Biochemist: The target is a four helix bundle protein: MEDVRSRNRNRFEDLEVWSKSHKLTLEIYKITNKFPNEEKFRLGDQLRRSTASIATNIVEGNSRKYRKEFLQFLNMARSSLEETKYHLLLARDLGYLSLKSYTELHLNCEEIGKMLASLTRYLKS

The starting design is a 66-residue minibinder: EEMREFSDEEVASLSPRMRRLFREDKAAVEEFERKHGGSPAGRRELRFLRRVFNQTHRAALWLARQ

This is the structural model for those sequences.
């Protein structure tokens, strides 16, 4: 795996995973605005923060010059994604998310996870 | 995976909010099955919906028993 700037296809894929992460963040803001008031600034805030961190870590990693730096940020994005998946499960099991909303958000998380894993594997090869 | 059959007594033991969610979720799975259960892609998503339905409402029952 060489300098990430040497492959234009990888930059395009990185932008797609960011775009999906950004869209997920917007959806989380919309959904958490509907939580009970006491949860908007507790579980809702935690969920919004962890979700936004996925996208911000991708942006920061993509801006770095070296592959190993990008990998560090991608690892943080993957950690933030797992935190988001747990908060979604908790919100679901506490009854704040309908089945339809939860399953759509979960599938989006799984797709982003596959993209992050694929990019990580590419950078390590 | 099939939806777990929850007895009327089990549903009644849930909190009012969780009973409403249970009924909403059940209706959503049944509607999805009617609209999309005839295709392979629809059947795959239906299995996931049923699994999530079972998970949430088993968890709700466990909490209600504590």
């Amino acid at each position: 795996m060489e300098d990430v700037r040497s492959r234009n296809r990888n930059r395009f894929e990185d932008l797609e995973v960011w775009s999906k992460s950004h869209k997920l963040t917007l959806e989380i803001y919309k959904i958490t605005n509907k939580f009970p008031n006491e949860e908007k600034f507790r579980l809702g805030d935690q969920l919004r923060r962890s979700t936004a961190s996925i996208a911000t870590n991708i942006v920061e990693g993509n801006s770095r010059k070296y592959r190993k730096e990008f990998l560090q940020f991608l690892n943080m994005a993957r950690s933030s994604l797992e935190e988001t998946k747990y908060h979604l499960l908790l919100a679901r099991d506490l009854g704040y998310l309908s089945l339809k909303s939860y399953t759509e958000l979960h599938l989006n998380c799984e797709e982003i996870g596959k993209m992050l894993a694929s990019l990580t594997r590419y950078l390590k090869s | 995976e099939e939806m777990r059959e929850f007895s009327d007594e089990e549903v009644a033991s849930l909190s009012p909010r969780m009973r409403r969610l249970f009924r909403e979720d059940k209706a959503a799975v049944e509607e999805f099955e009617r609209k999309h259960g005839g295709s392979p892609a629809g059947r795959r998503e239906l299995r996931f919906l049923r699994r999530v339905f079972n998970q949430t409402h088993r968890a709700a029952l466990w909490l209600a028993r504590q």

How does it sit?

Structural biologist: Its second and third helices cover a target loop and the flanking helices. Binder Arg17, Met18 and Leu21 gather around target Gly95, while binder Asp25, Leu49 and Val52 surround target Leu99. The structures and binding effects here all come from computation, not from experiments.

Biochemist: Binder Val52 rests against target Arg92, Leu99 and Tyr102, and binder Thr56 hydrogen-bonds to target Arg92 and Asp93. What's the outcome of valine 52 to leucine with threonine 56 to aspartate?

Structural biologist: A predicted reduction in binding, so the start remains our reference, the best design so far. The variant has no reliable placement, and neither swap can be blamed alone.

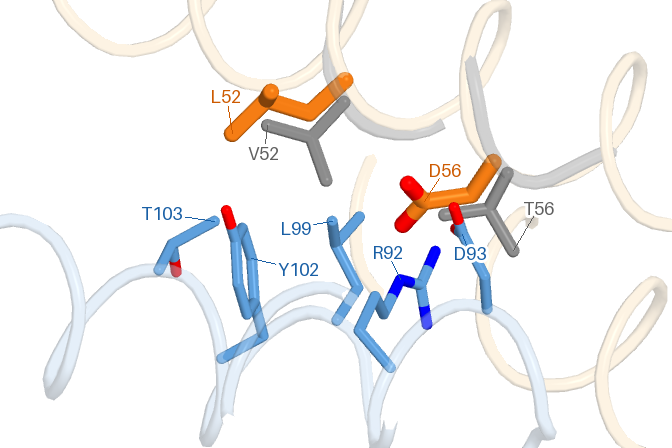
Valine 52 to leucine and threonine 56 to aspartate, overlaid on the earlier pose near target Arg92, Asp93 and Leu99, with old side chains gray, new ones orange and target residues blue. In every panel, a dashed line is a polar contact in that particular model; the text goes by what most predictions agree on, which may be fewer bonds.

Biochemist: Binder Met18 touches target Gly95, while binder Arg20 has no lasting contact. Would methionine 18 to asparagine with arginine 20 to alanine hurt the grip?

Structural biologist: Yes, predicted binding weakens, and the docking becomes uncertain. Lost methionine packing could be responsible, but so could the other swap.

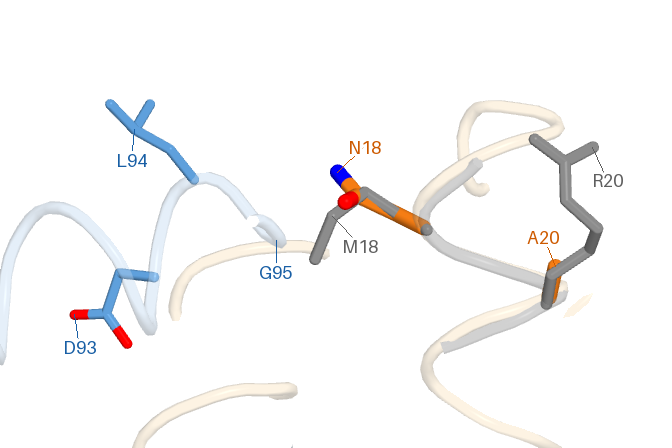
Methionine 18 to asparagine and arginine 20 to alanine, overlaid on the earlier pose near target Asp93, Leu94 and Gly95.

Biochemist: What's the likely effect of threonine 56 to aspartate alone, given those bonds to target Arg92 and Asp93?

Structural biologist: A predicted loss, with no dependable bound arrangement. Target Asp93 may repel the added negative charge.

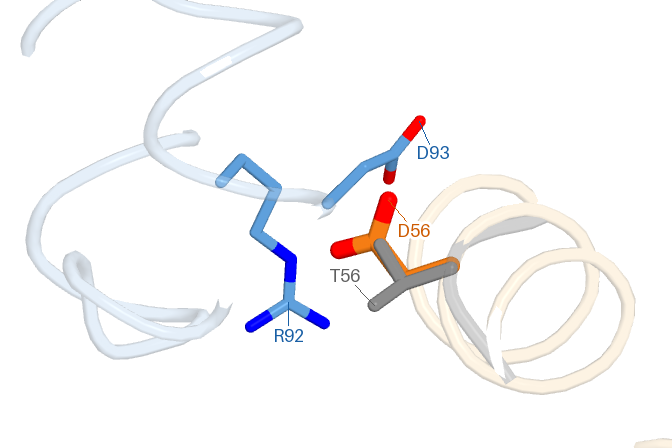
Threonine 56 to aspartate, overlaid on the earlier pose beside target Arg92 and Asp93.

Biochemist: With methionine 18 to histidine, at the contact with target Gly95, is binding tightened or loosened?

Structural biologist: Greatly tightened in the prediction, making this the reference. Binder His18 hydrogen-bonds to the backbone of target Asp93 and Gly95 and lies against Leu94 and Gly95. Binder Arg17 trades its backbone bonds for packing against target Pro36 and Gly95. The polar ring probably suits this exposed backbone.

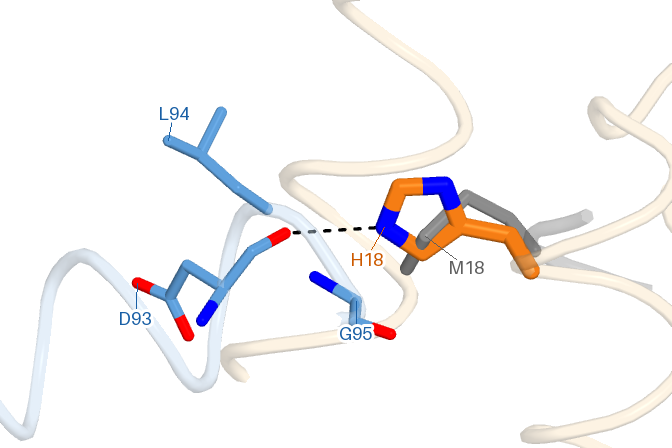
Methionine 18 to histidine beside target Asp93, Leu94 and Gly95.

Biochemist: Binder Val52 meets target Arg92, Leu99 and Tyr102, and binder Leu63 grazes target Asp93 and Leu94. Does valine 52 to isoleucine with leucine 63 to tyrosine strengthen binding?

Structural biologist: No, computed binding gets much weaker. The isoleucine touches target Thr103 instead of Arg92, and the tyrosine finds no stable partner. Binder Asp25 and Gln55 lose their polar links to target Arg92 and Asp93. Extra bulk at either position may disturb the fit.

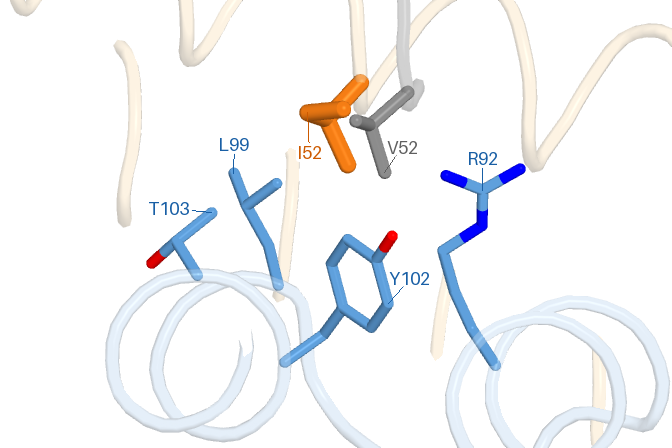
Valine 52 to isoleucine among target Arg92, Leu99, Tyr102 and Thr103.

Biochemist: Binder Asp25 forms a salt bridge with target Arg92 and a hydrogen bond with the backbone of target Leu99. What comes of aspartate 25 to asparagine?

Structural biologist: A large predicted reduction, with no trustworthy placement. A neutral amide cannot form the salt bridge and probably accepts the backbone bond less strongly.

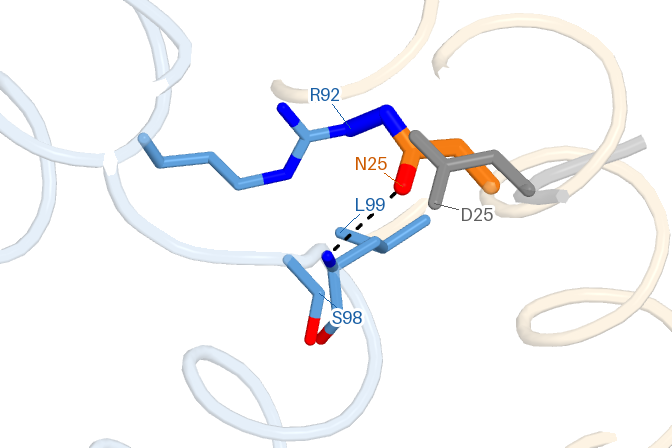
Aspartate 25 to asparagine near target Arg92, Ser98 and Leu99.

Biochemist: Binder Arg17 lies against target Pro36, Gly95 and Tyr96. Would arginine 17 to lysine hurt the grip?

Structural biologist: Yes, modelled binding drops sharply and the binder's position is unresolved. Lysine keeps the charge, so arginine's flat end group or longer reach may be what matters.

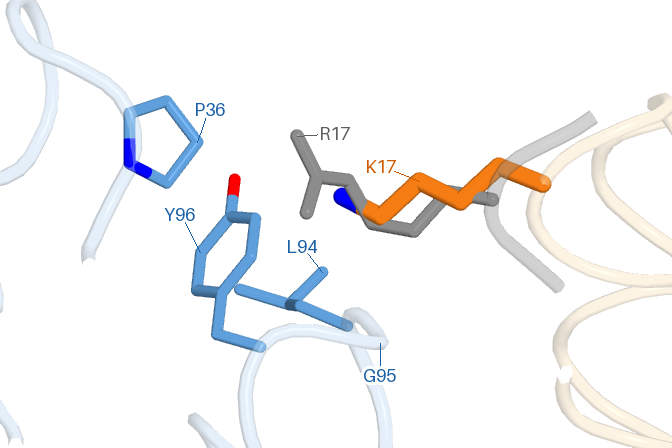
Arginine 17 to lysine near target Pro36, Gly95 and Tyr96.

Biochemist: Binder Val29 brushes target Leu99, and binder Thr56 bonds to target Arg92 and Asp93. What's the likely effect of valine 29 to isoleucine with threonine 56 to histidine?

Structural biologist: A large predicted loss. The isoleucine settles against target Leu99 and the histidine keeps both partners, though binder Gln55 loses its bond to target Asp93. The contacts don't readily explain such a drop.

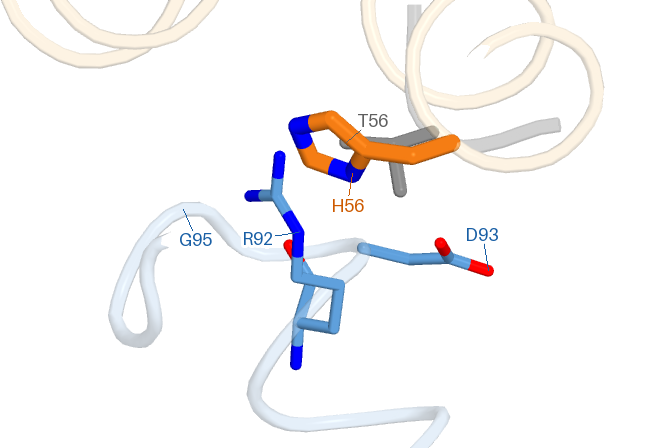
Threonine 56 to histidine beside target Arg92, Asp93 and Gly95.

Biochemist: Binder Leu21 sits against target Gly95 and Ser98. Does leucine 21 to phenylalanine tighten or loosen binding?

Structural biologist: It is expected to loosen it greatly, and no convincing complex emerges. The ring is probably too bulky so close to the loop.

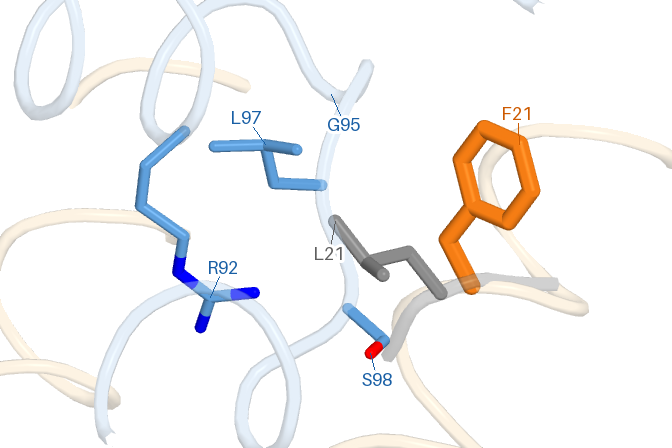
Leucine 21 to phenylalanine, overlaid on the earlier pose near target Gly95, Leu97 and Ser98.

Biochemist: Does leucine 63 to isoleucine, at that faint contact with target Asp93 and Leu94, strengthen binding?

Structural biologist: No, predicted binding stays about the same, so the reference stands. Isoleucine skims the same residues, suggesting a peripheral position. Binder Asp25 loses its salt bridge without evident cost.

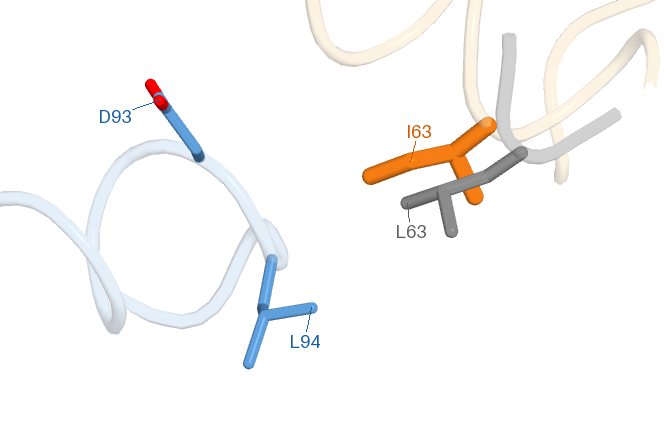
Leucine 63 to isoleucine near target Asp93 and Leu94.

Biochemist: Binder Leu49 contacts target Leu99 and Thr103. What's the outcome of leucine 49 to tyrosine?

Structural biologist: No meaningful shift in computed binding, and leucine stays. Tyrosine covers the same pair, so there seems to be room for a ring but no reward.

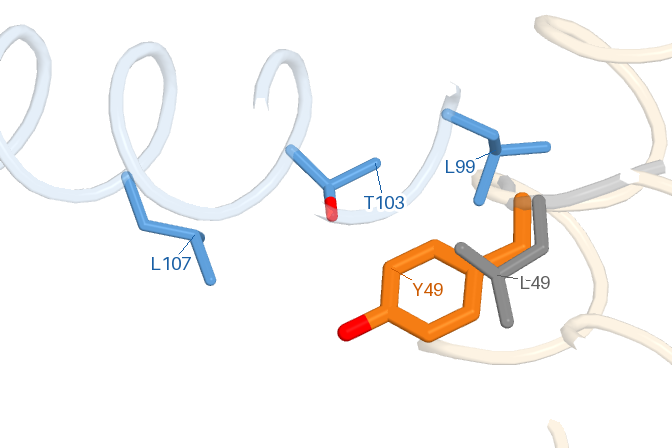
Leucine 49 to tyrosine near target Leu99, Thr103 and Leu107.

Biochemist: Binder Ala28 has no consistent target contact. Would alanine 28 to threonine hurt the grip?

Structural biologist: No, it is predicted to improve it, and this becomes the reference. The threonine lightly touches target Leu99 and Lys100, while binder Leu21 and Phe53 gain packing against target Leu97 and Leu99, respectively. That may outweigh the losses, which include binder Asp25's salt bridge.

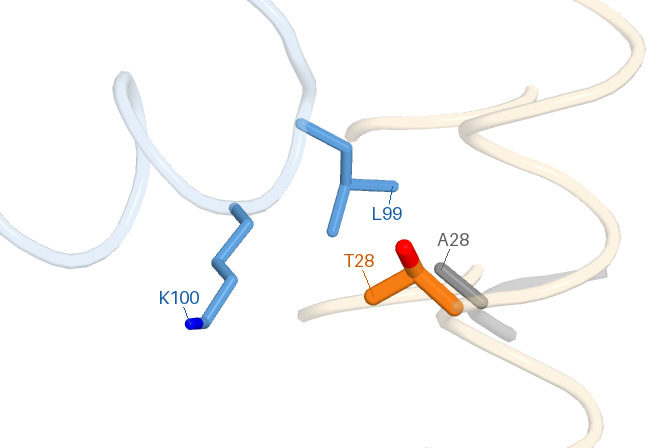
Alanine 28 to threonine near target Leu99 and Lys100.

Biochemist: Binder His18 bonds to the backbone of target Asp93 and Gly95. What's the likely effect of histidine 18 to leucine?

Structural biologist: A steep loss in modelled binding. Leucine only grazes target Leu94 and Gly95 and its side chain cannot hydrogen-bond, which suggests that histidine's bonds matter.

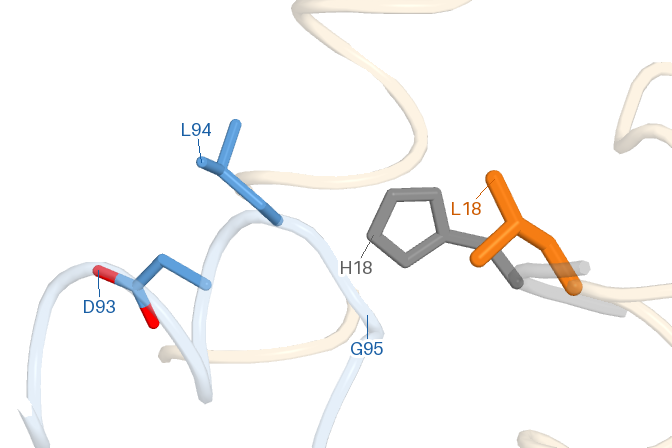
Histidine 18 to leucine beside target Asp93, Leu94 and Gly95.

Biochemist: Binder Glu45 just reaches target Leu107, and binder His57 has no regular partner. With glutamate 45 to arginine and histidine 57 to phenylalanine, is binding tightened or loosened?

Structural biologist: Tightened, by the prediction, and both swaps join the reference. The arginine brushes target Thr103 and Leu107, and the phenylalanine brushes target Arg92. Binder Asp25 regains its salt bridge, and binder Thr56 gains a bond to target Asp93. The benefit may be indirect, and neither swap can claim it alone.

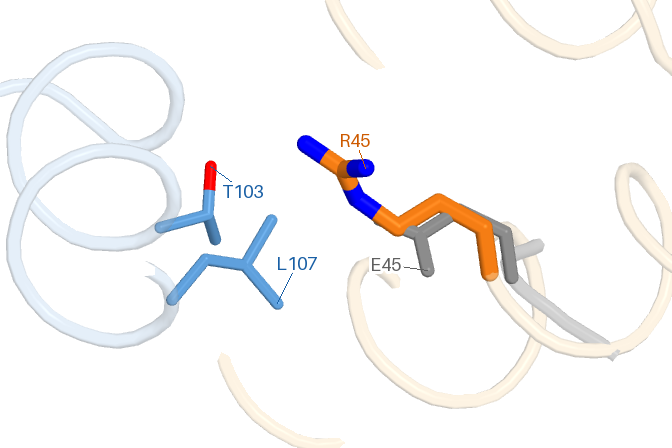
Glutamate 45 to arginine near target Thr103 and Leu107.

Biochemist: Binder Phe48 leans on target Thr103 and His106. Suppose we change phenylalanine 48 to asparagine. What happens?

Structural biologist: Predicted binding stays put, and phenylalanine is kept. Asparagine makes no persistent contact, so that packing apparently contributes little.

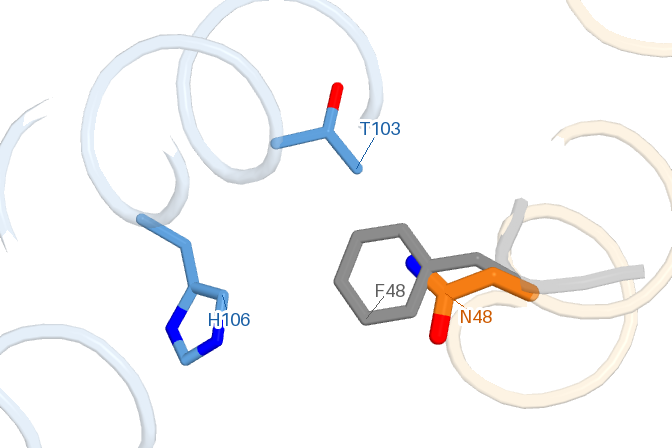
Phenylalanine 48 to asparagine near target Thr103 and His106.

Biochemist: Binder Arg45 only skims target Thr103 and Leu107. Does arginine 45 to threonine strengthen binding?

Structural biologist: No, computed binding is about the same, so arginine remains. Threonine loses those light contacts, suggesting that neither they nor the positive charge are essential.

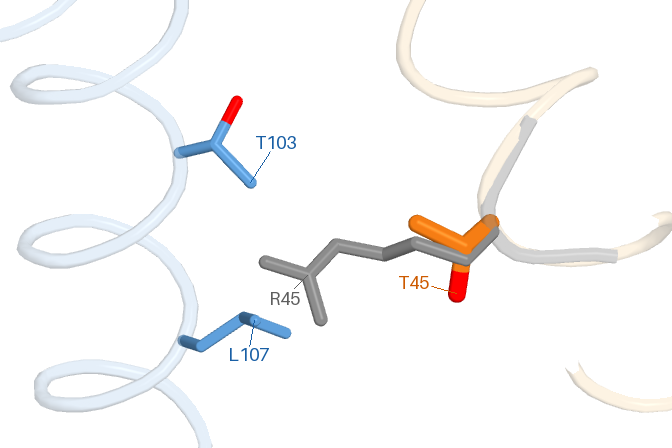
Arginine 45 to threonine near target Thr103 and Leu107.

Biochemist: Which design is best overall?

Structural biologist: The one combining methionine 18 to histidine, alanine 28 to threonine, glutamate 45 to arginine and histidine 57 to phenylalanine. It is predicted to bind far better than the start, with a confidently modelled interface.

Its sequence is: EEMREFSDEEVASLSPRHRRLFREDKATVEEFERKHGGSPAGRRRLRFLRRVFNQTFRAALWLARQ

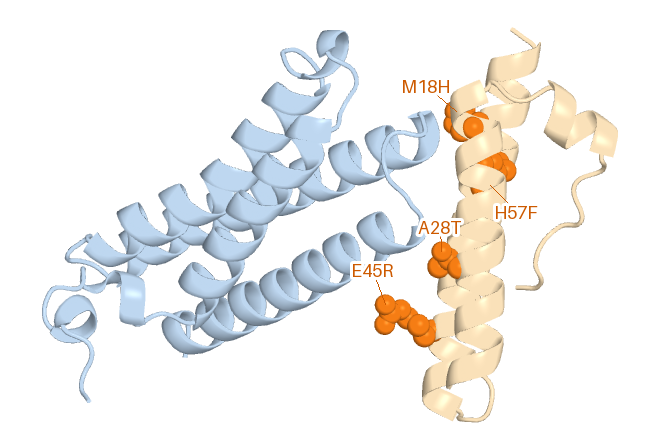
The final complex, with the target pale blue, the binder pale orange and side chains that differ from the start as orange spheres.

Biochemist: What does this target want from a binder?

Structural biologist: The predictions favor a close fit to the target stretch from Arg92 to Leu99, especially its backbone. On the binder's second helix, that means arginine at 17 for packing, histidine at 18 for backbone hydrogen bonds, leucine at 21 against the loop, aspartate at 25 facing target Arg92 and Leu99, and threonine at 28.

On the third helix, they favor small, neutral, hydrogen-bonding threonine at 56. Valine at 52 and phenylalanine at 57 are reasonable choices, though the evidence comes only from paired swaps. Binder positions 45, 48, 49 and 63 each tolerate a substitution. The predictions argue against lysine at 17, leucine at 18, a bulky ring at 21, a neutral amide at 25 and a negative charge at 56.